A binder for this site on bacterial deoxynogalonate monooxygenase has to cover a patch of aromatic and aliphatic side chains while accommodating the charged groups around it. The surface is assembled largely from helices and loops, including the enzyme's amino-terminal segment. All structures and effects described here come from a predictive model, and real binding may differ.

The target sequence is: MPGFEELDPKVTLADQFKTEEGPVVLVNLFTVDANEEDALVKAWSHDAAFMKTQPGYISTQLHKGIAGSSTFVNYAVWKDVESFRNAFTHPEFQHRIAQYPRTAIAKPHLFKKLAVDDHCVA

The starting design, an 84-residue minibinder, is: NLEELKEALEELKVMRGQVKYPIMRAEIQLDDFQKAAKKNGGDSVLQDIVKAIKRLLKVLRKILEELEEMIKEVEEKIEEEEKQ

A model of the two together, with the target as the first chain:
Amino acid sequence: MPGFEELDPKVTLADQFKTEEGPVVLVNLFTVDANEEDALVKAWSHDAAFMKTQPGYISTQLHKGIAGSSTFVNYAVWKDVESFRNAFTHPEFQHRIAQYPRTAIAKPHLFKKLAVDDHCVA
Amino acid sequence: NLEELKEALEELKVMRGQVKYPIMRAEIQLDDFQKAAKKNGGDSVLQDIVKAIKRLLKVLRKILEELEEMIKEVEEKIEEEEKQ
């Protein structure tokens, strides 16, 4: 089971799960000891295989920190908060998270895309 | 010794993160079951589940509090040893 930390202690993941928004972006930052990087990717791959079958799943991309950093960011898109909440609380997902290496810490948080004139669209 | 203290600190930090995970999930489950109970006229089985999750959270939060206290104590002792 990975460790967990809130990205924003004032607006927790549980707080976000009380909202009704969509589409949403999950950003999940991982840190892990260097000798457990491969174990993290393997465990993540196992989780991803389950998540891609869930209603409201859209896409995912795991990123590795550069320059030998033992950090990862998962960027995933879901239809809405409810869809991601259902997948995250699913008993099968709970079973799969037991495979994460001891030193893994996850910081998952939900975002919405912003439209900023002249730069990006939602 | 100092090395043993540092190893204990790292283990305590791992345990802290691992306790925070089930706390977060139980908080989410609590909200889900509270909503389900309200939607179903305060169903007694659903209310019993809500009570069970609340008891679980109380225990986990106490463990987290104790881990935080232990981490602080070990950090202070390491700092003292490094000054000698």

The binder meets the target through its first helix. Tyr21, Met24 and Ile28 lie on the nonpolar patch that includes target Phe4, Phe17, Phe88 and Ile97, and Gly17 makes a backbone hydrogen bond with target Phe4. Glu11, Lys20 and Asp32 form salt bridges with target Arg102, Glu5 and Arg85, respectively. Outside figure captions and within them, mutated residues are the binder's, and enzyme residues are marked as the target's.

With alanine in place of Leu5, predicted affinity rises. Neither side chain makes a lasting contact with the target. Arg16 gains a salt bridge with target Glu5, so any benefit is presumably indirect. This variant becomes the current lead.

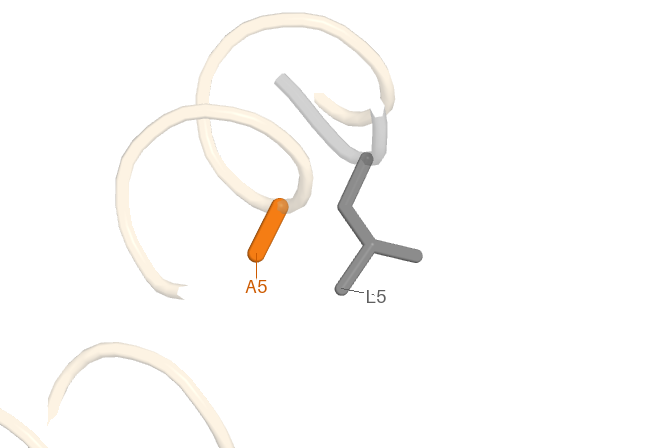
Alanine in place of Leu5, with no target residue near enough to draw; close-ups show old side chains in gray, new ones in orange and target residues in blue. In every panel, a dashed line is a polar contact in that particular model; only those that persist from model to model count as bonds in the text.

Histidine in place of Tyr21 scores far below the current lead. The tyrosine rests against target Met1, Pro2, Phe4 and Ile97, whereas the variant cannot be placed reliably. A smaller, more polar ring probably covers this hydrophobic surface poorly.

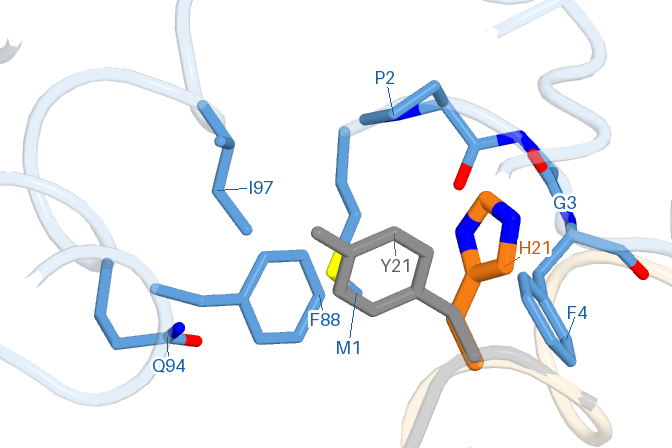
Histidine in place of Tyr21, overlaid on the earlier pose near target Met1, Phe4 and Ile97.

Arginine in place of Tyr21 is expected to reduce affinity sharply, and its binding mode is also uncertain. A flexible, charged side chain seems a poor substitute for a ring among nonpolar neighbors.

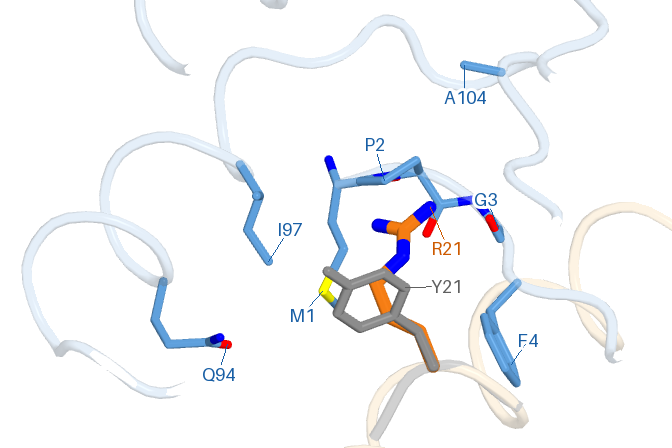
Arginine in place of Tyr21, overlaid on the earlier pose near target Met1, Phe4 and Ile97.

A variant with asparagine in place of Gln18, glycine in place of Lys20, histidine in place of Tyr21 and glutamine in place of Glu75 is far inferior by the score. No dependable complex emerges. His21 alone has a similar effect, so little can be inferred about the other mutations.

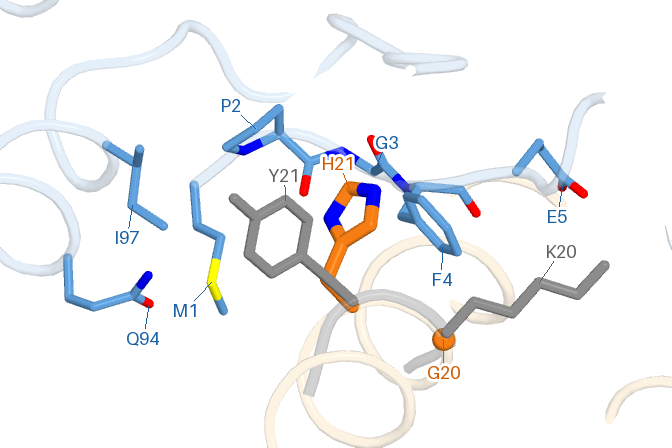
His21 and Gly20, overlaid on the earlier pose near target Phe4, Glu5 and Ile97.

Predicted affinity falls steeply with arginine in place of Tyr21 and leucine in place of Met24. Both original residues touch target Phe4, and the new arrangement is unresolved. Arg21 could account for this by itself.

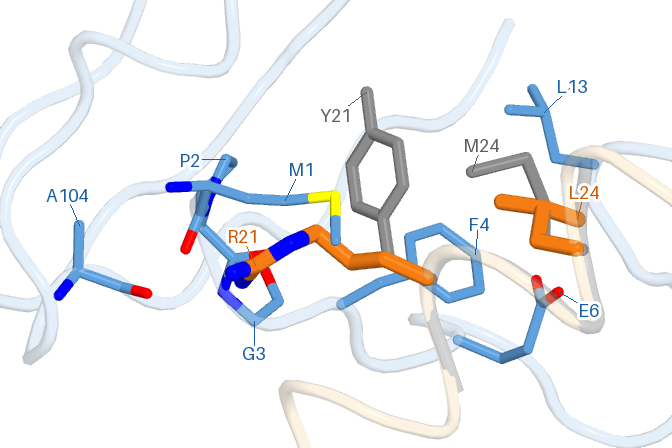
Arg21 and Leu24, overlaid on the earlier pose near target Met1, Phe4 and Leu13.

Serine in place of Val14, isoleucine in place of Gly17, valine in place of Tyr21 and isoleucine in place of Met24 together score far below the current lead. The pose is unreliable. Isoleucine may crowd the close backbone approach to target Phe4 at position 17, but all four mutations alter interface residues.

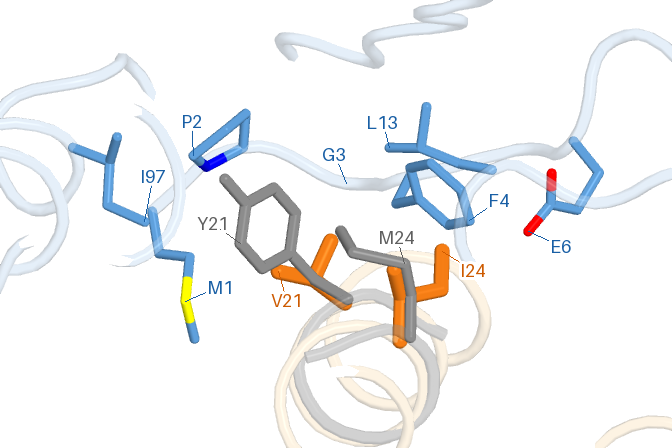
Val21 and Ile24, overlaid on the earlier pose near target Phe4, Leu13 and Ile97.

Alanine in place of Glu66 leaves predicted affinity essentially unchanged. This position on the second helix has no stable target contact with either residue, and the mutation is not retained.

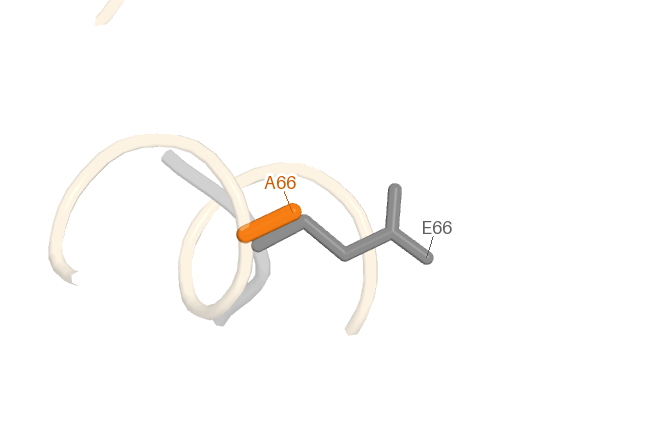
Alanine in place of Glu66, with no target residue within drawing range.

Combining leucine in place of Met24 with arginine in place of Lys35 is expected to reduce affinity greatly. Leucine keeps the contacts with target Phe4 and Phe88 and adds target Leu13 and Ala14, but Tyr21 shifts its contacts and Ile28 loses target Ala14. Arg35 also comes near target Arg85. Either disturbed packing or charge repulsion could be responsible.

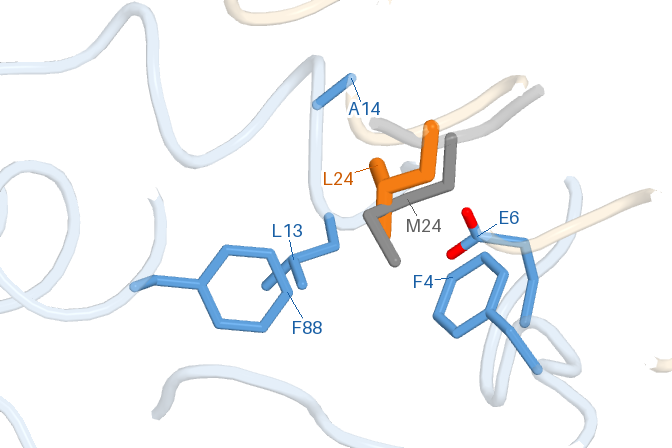
Leucine in place of Met24, with target Phe4, Leu13, Ala14 and Phe88.

Valine in place of Tyr21 scores below the current lead. It touches target Gly3 and Phe4 but gives up target Met1, Pro2 and Ile97, and the Arg16 salt bridge disappears. Valine is suitably nonpolar, yet appears too short to span the patch.

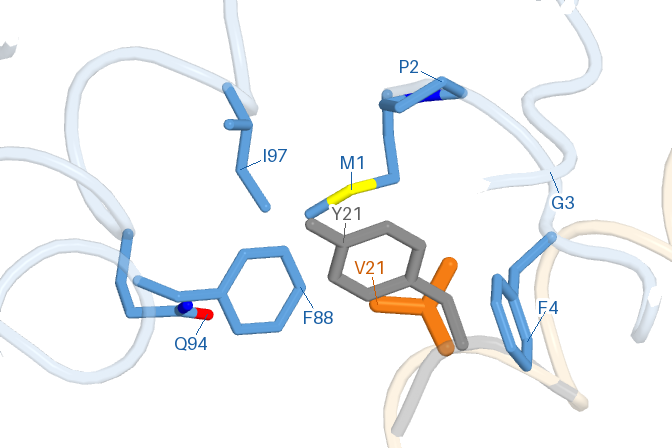
Valine in place of Tyr21, with target Met1, Gly3, Phe4 and Ile97.

With leucine in place of Gln18, glutamate in place of Lys20, phenylalanine in place of Met24 and tyrosine in place of Arg25, predicted affinity falls a long way. The new rings reach more of the target, both touching target Phe88. However, position 20 loses its salt bridge with target Glu5, Gly17 loses its backbone hydrogen bond, and Glu10 approaches the like-charged target Asp33. The added bulk may displace the helix.

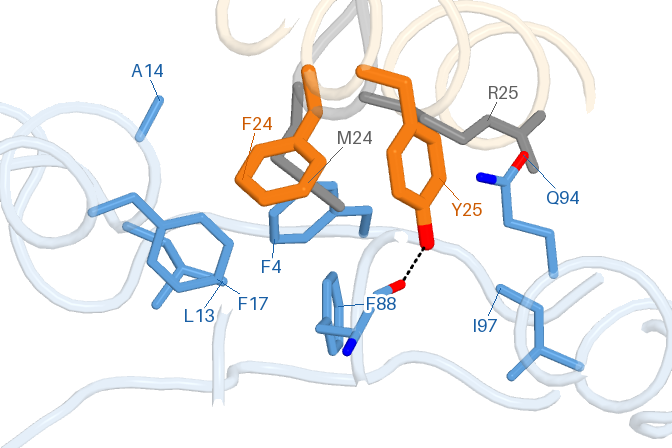
Phe24 and Tyr25, with target Phe4, Phe17, Phe88 and Gln94.

Lysine in place of Arg25 and serine in place of Asp32 score level with the current lead and are not kept. Lysine preserves both the packing and the hydrogen bond that arginine has with target Gln94. Asp32 by now only grazes target Arg85, so it probably has little to lose.

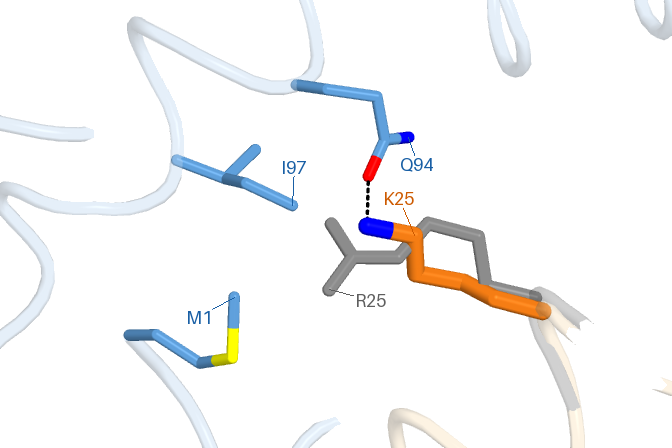
Lysine in place of Arg25, with target Met1, Gln94 and Ile97.

The variant bearing asparagine in place of Arg16 and leucine in place of Tyr21 is inferior by the score. Neutral asparagine cannot maintain the salt bridge with target Glu5, and leucine retains target Pro2 and Phe4 but misses target Met1 and Ile97. Either loss may contribute.

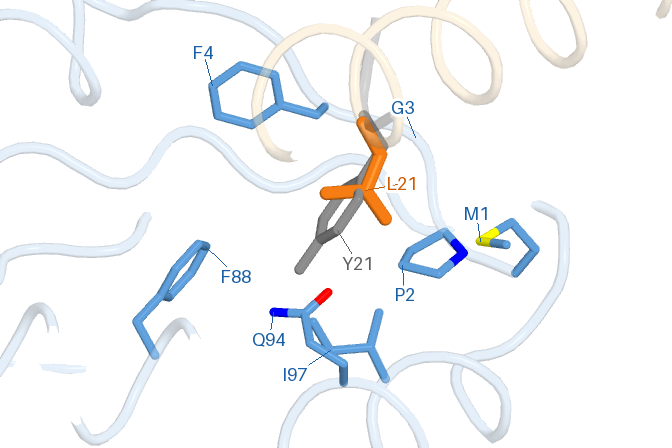
Leucine in place of Tyr21, with target Met1, Pro2, Phe4 and Ile97.

Lysine in place of Arg16, glycine in place of Lys20, glutamine in place of Glu27 and arginine in place of Glu68 are together expected to enhance affinity. Lys16 keeps a salt bridge with target Glu5, which may make the one lost at position 20 dispensable. Gln27 settles against target Ala14, while Arg68 stays clear of the interface. Val14 gains contact with target Thr103 and Gln18 bonds to the backbone of target Met1, although Ile28 leaves target Phe88. No single mutation can be credited, and all four pass into the current lead.

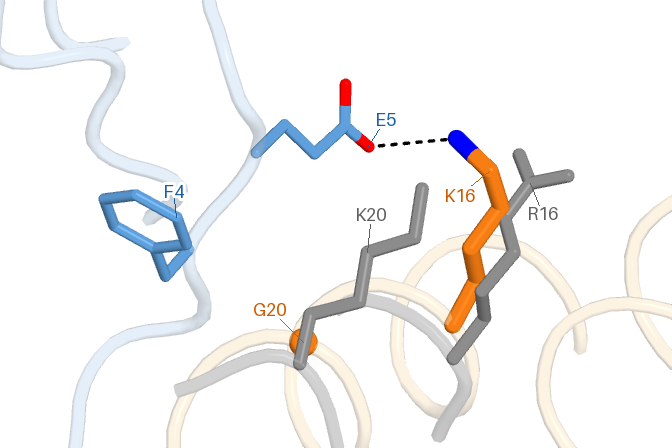
Gly20 and Lys16, with target Phe4 and Glu5.

Arginine in place of Glu11, glutamate in place of Gln18, phenylalanine in place of Tyr21 and valine in place of Ile28 score well below this lead. Position 11 loses its salt bridge with target Arg102, and Glu18 pairs with that arginine instead, giving up its bond to target Met1. Phenylalanine still covers target Phe4 and Ile97 but lacks the hydroxyl for the hydrogen bond that Tyr21 now makes with target Gln94. Val28 keeps the same partners, so the polar changes are the likelier cause.

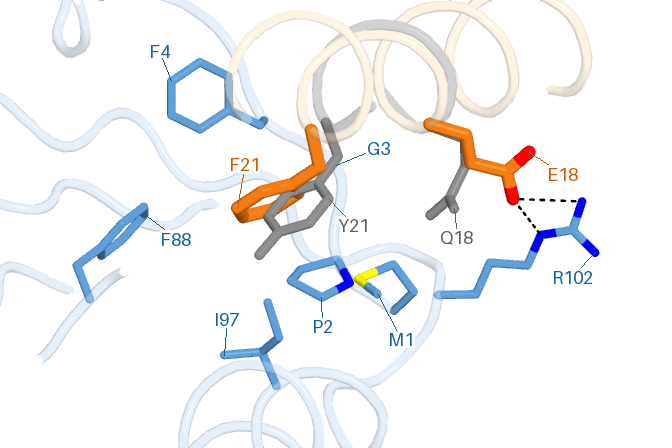
Phe21 and Glu18, with target Met1, Phe4, Ile97 and Arg102.

Predicted affinity rises with aspartate in place of Pro22 and alanine in place of Glu66. Neither position engages the target before or after, so contacts offer no explanation. Ala66 was neutral in an earlier background, and removing a proline may steady the binding helix, since proline lacks the amide hydrogen for a helical hydrogen bond. Both mutations enter the current lead.

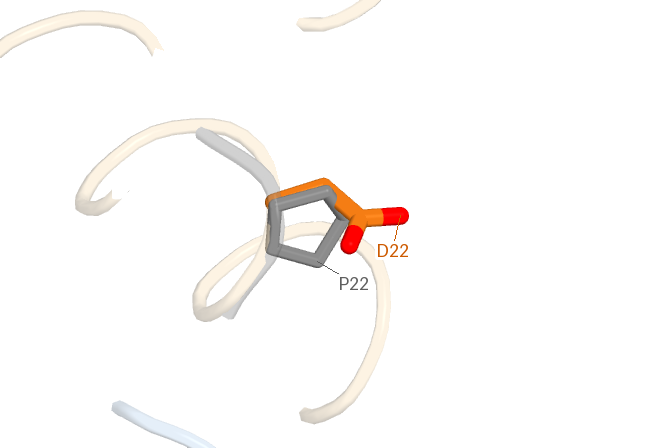
Aspartate in place of Pro22, with no target residue close enough to show.

A variant with arginine in place of Tyr21 and arginine in place of Lys72 scores below the current lead. Arg21 touches only target Met1, forfeiting target Phe4, Ile97 and Gln94, and Arg25 no longer lies against target Gln94. A salt bridge between Asp32 and target Arg85 apparently fails to compensate. Position 72 makes no persistent contact, which points to the loss of tyrosine.

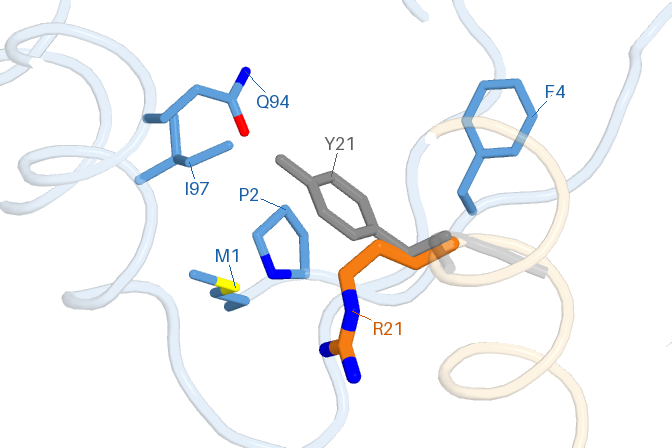
Arginine in place of Tyr21, with target Met1, Phe4, Gln94 and Ile97.

Phenylalanine in place of Glu10, glutamine in place of Glu11, methionine in place of Val14 and lysine in place of Arg25 are expected to reduce affinity substantially. Phe10 removes a negative charge near target Asp33 and meets target Thr103, and Met14 stays against target Arg102. Gln11, however, loses the salt bridge to that arginine, and Lys25 scarcely reaches target Gln94. Since Lys25 was tolerated earlier, the missing charge at position 11 is a plausible, though unisolated, cause.

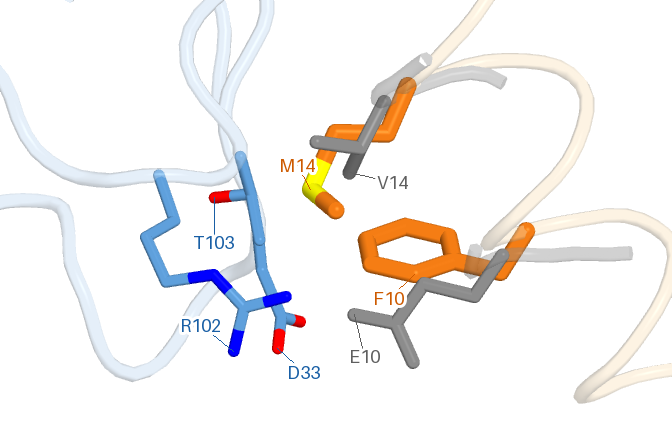
Phe10 and Met14, with target Asp33, Arg102 and Thr103.

With lysine in place of Glu10, aspartate in place of Glu11, asparagine in place of Val14 and tryptophan in place of Gly17, the design is markedly inferior by the score. The model finds no trustworthy pose. Tryptophan may not fit where the two backbones meet, and the mutations at 11 and 14 alter both residues that hold target Arg102.

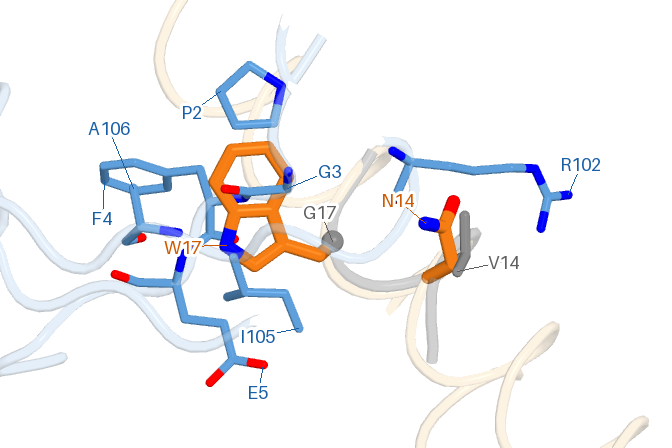
Trp17 and Asn14, overlaid on the earlier pose near target Phe4, Glu5 and Arg102.

The best design overall carries Ala5, Lys16, Gly20, Asp22, Gln27, Ala66 and Arg68. It scores far above the starting design, and its interface is predicted with confidence.

Its sequence is: NLEEAKEALEELKVMKGQVGYDIMRAQIQLDDFQKAAKKNGGDSVLQDIVKAIKRLLKVLRKILEALREMIKEVEEKIEEEEKQ

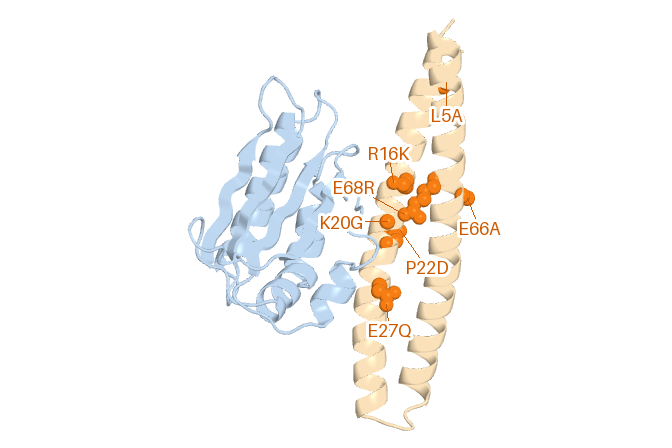
The final complex, with the target pale blue, the binder pale orange and side chains that differ from the start as orange spheres.

The predictions favor a helix centered on Tyr21, whose ring covers target Met1, Phe4 and Ile97 while donating or accepting a hydrogen bond with target Gln94. This is the best-supported preference, as histidine, arginine and valine each lower predicted affinity on their own. Met24 and Ile28 extend the nonpolar face over target Leu13, Phe88, Ala14 and Phe17, and variants that gain contacts through other residues at 24 still score lower. Around this core, the favored pattern is glycine at 17, glutamate at 11 and valine at 14 against target Arg102, a positive residue at 16 for target Glu5, and a long hydrogen-bond donor at 25 for target Gln94. Asp31 adds a salt bridge with target Lys18. On the weaker evidence of combined mutations, the model disfavors bulk at 17, loss of the negative charge at 11, arginine near target Arg85, and possibly proline within the binding helix.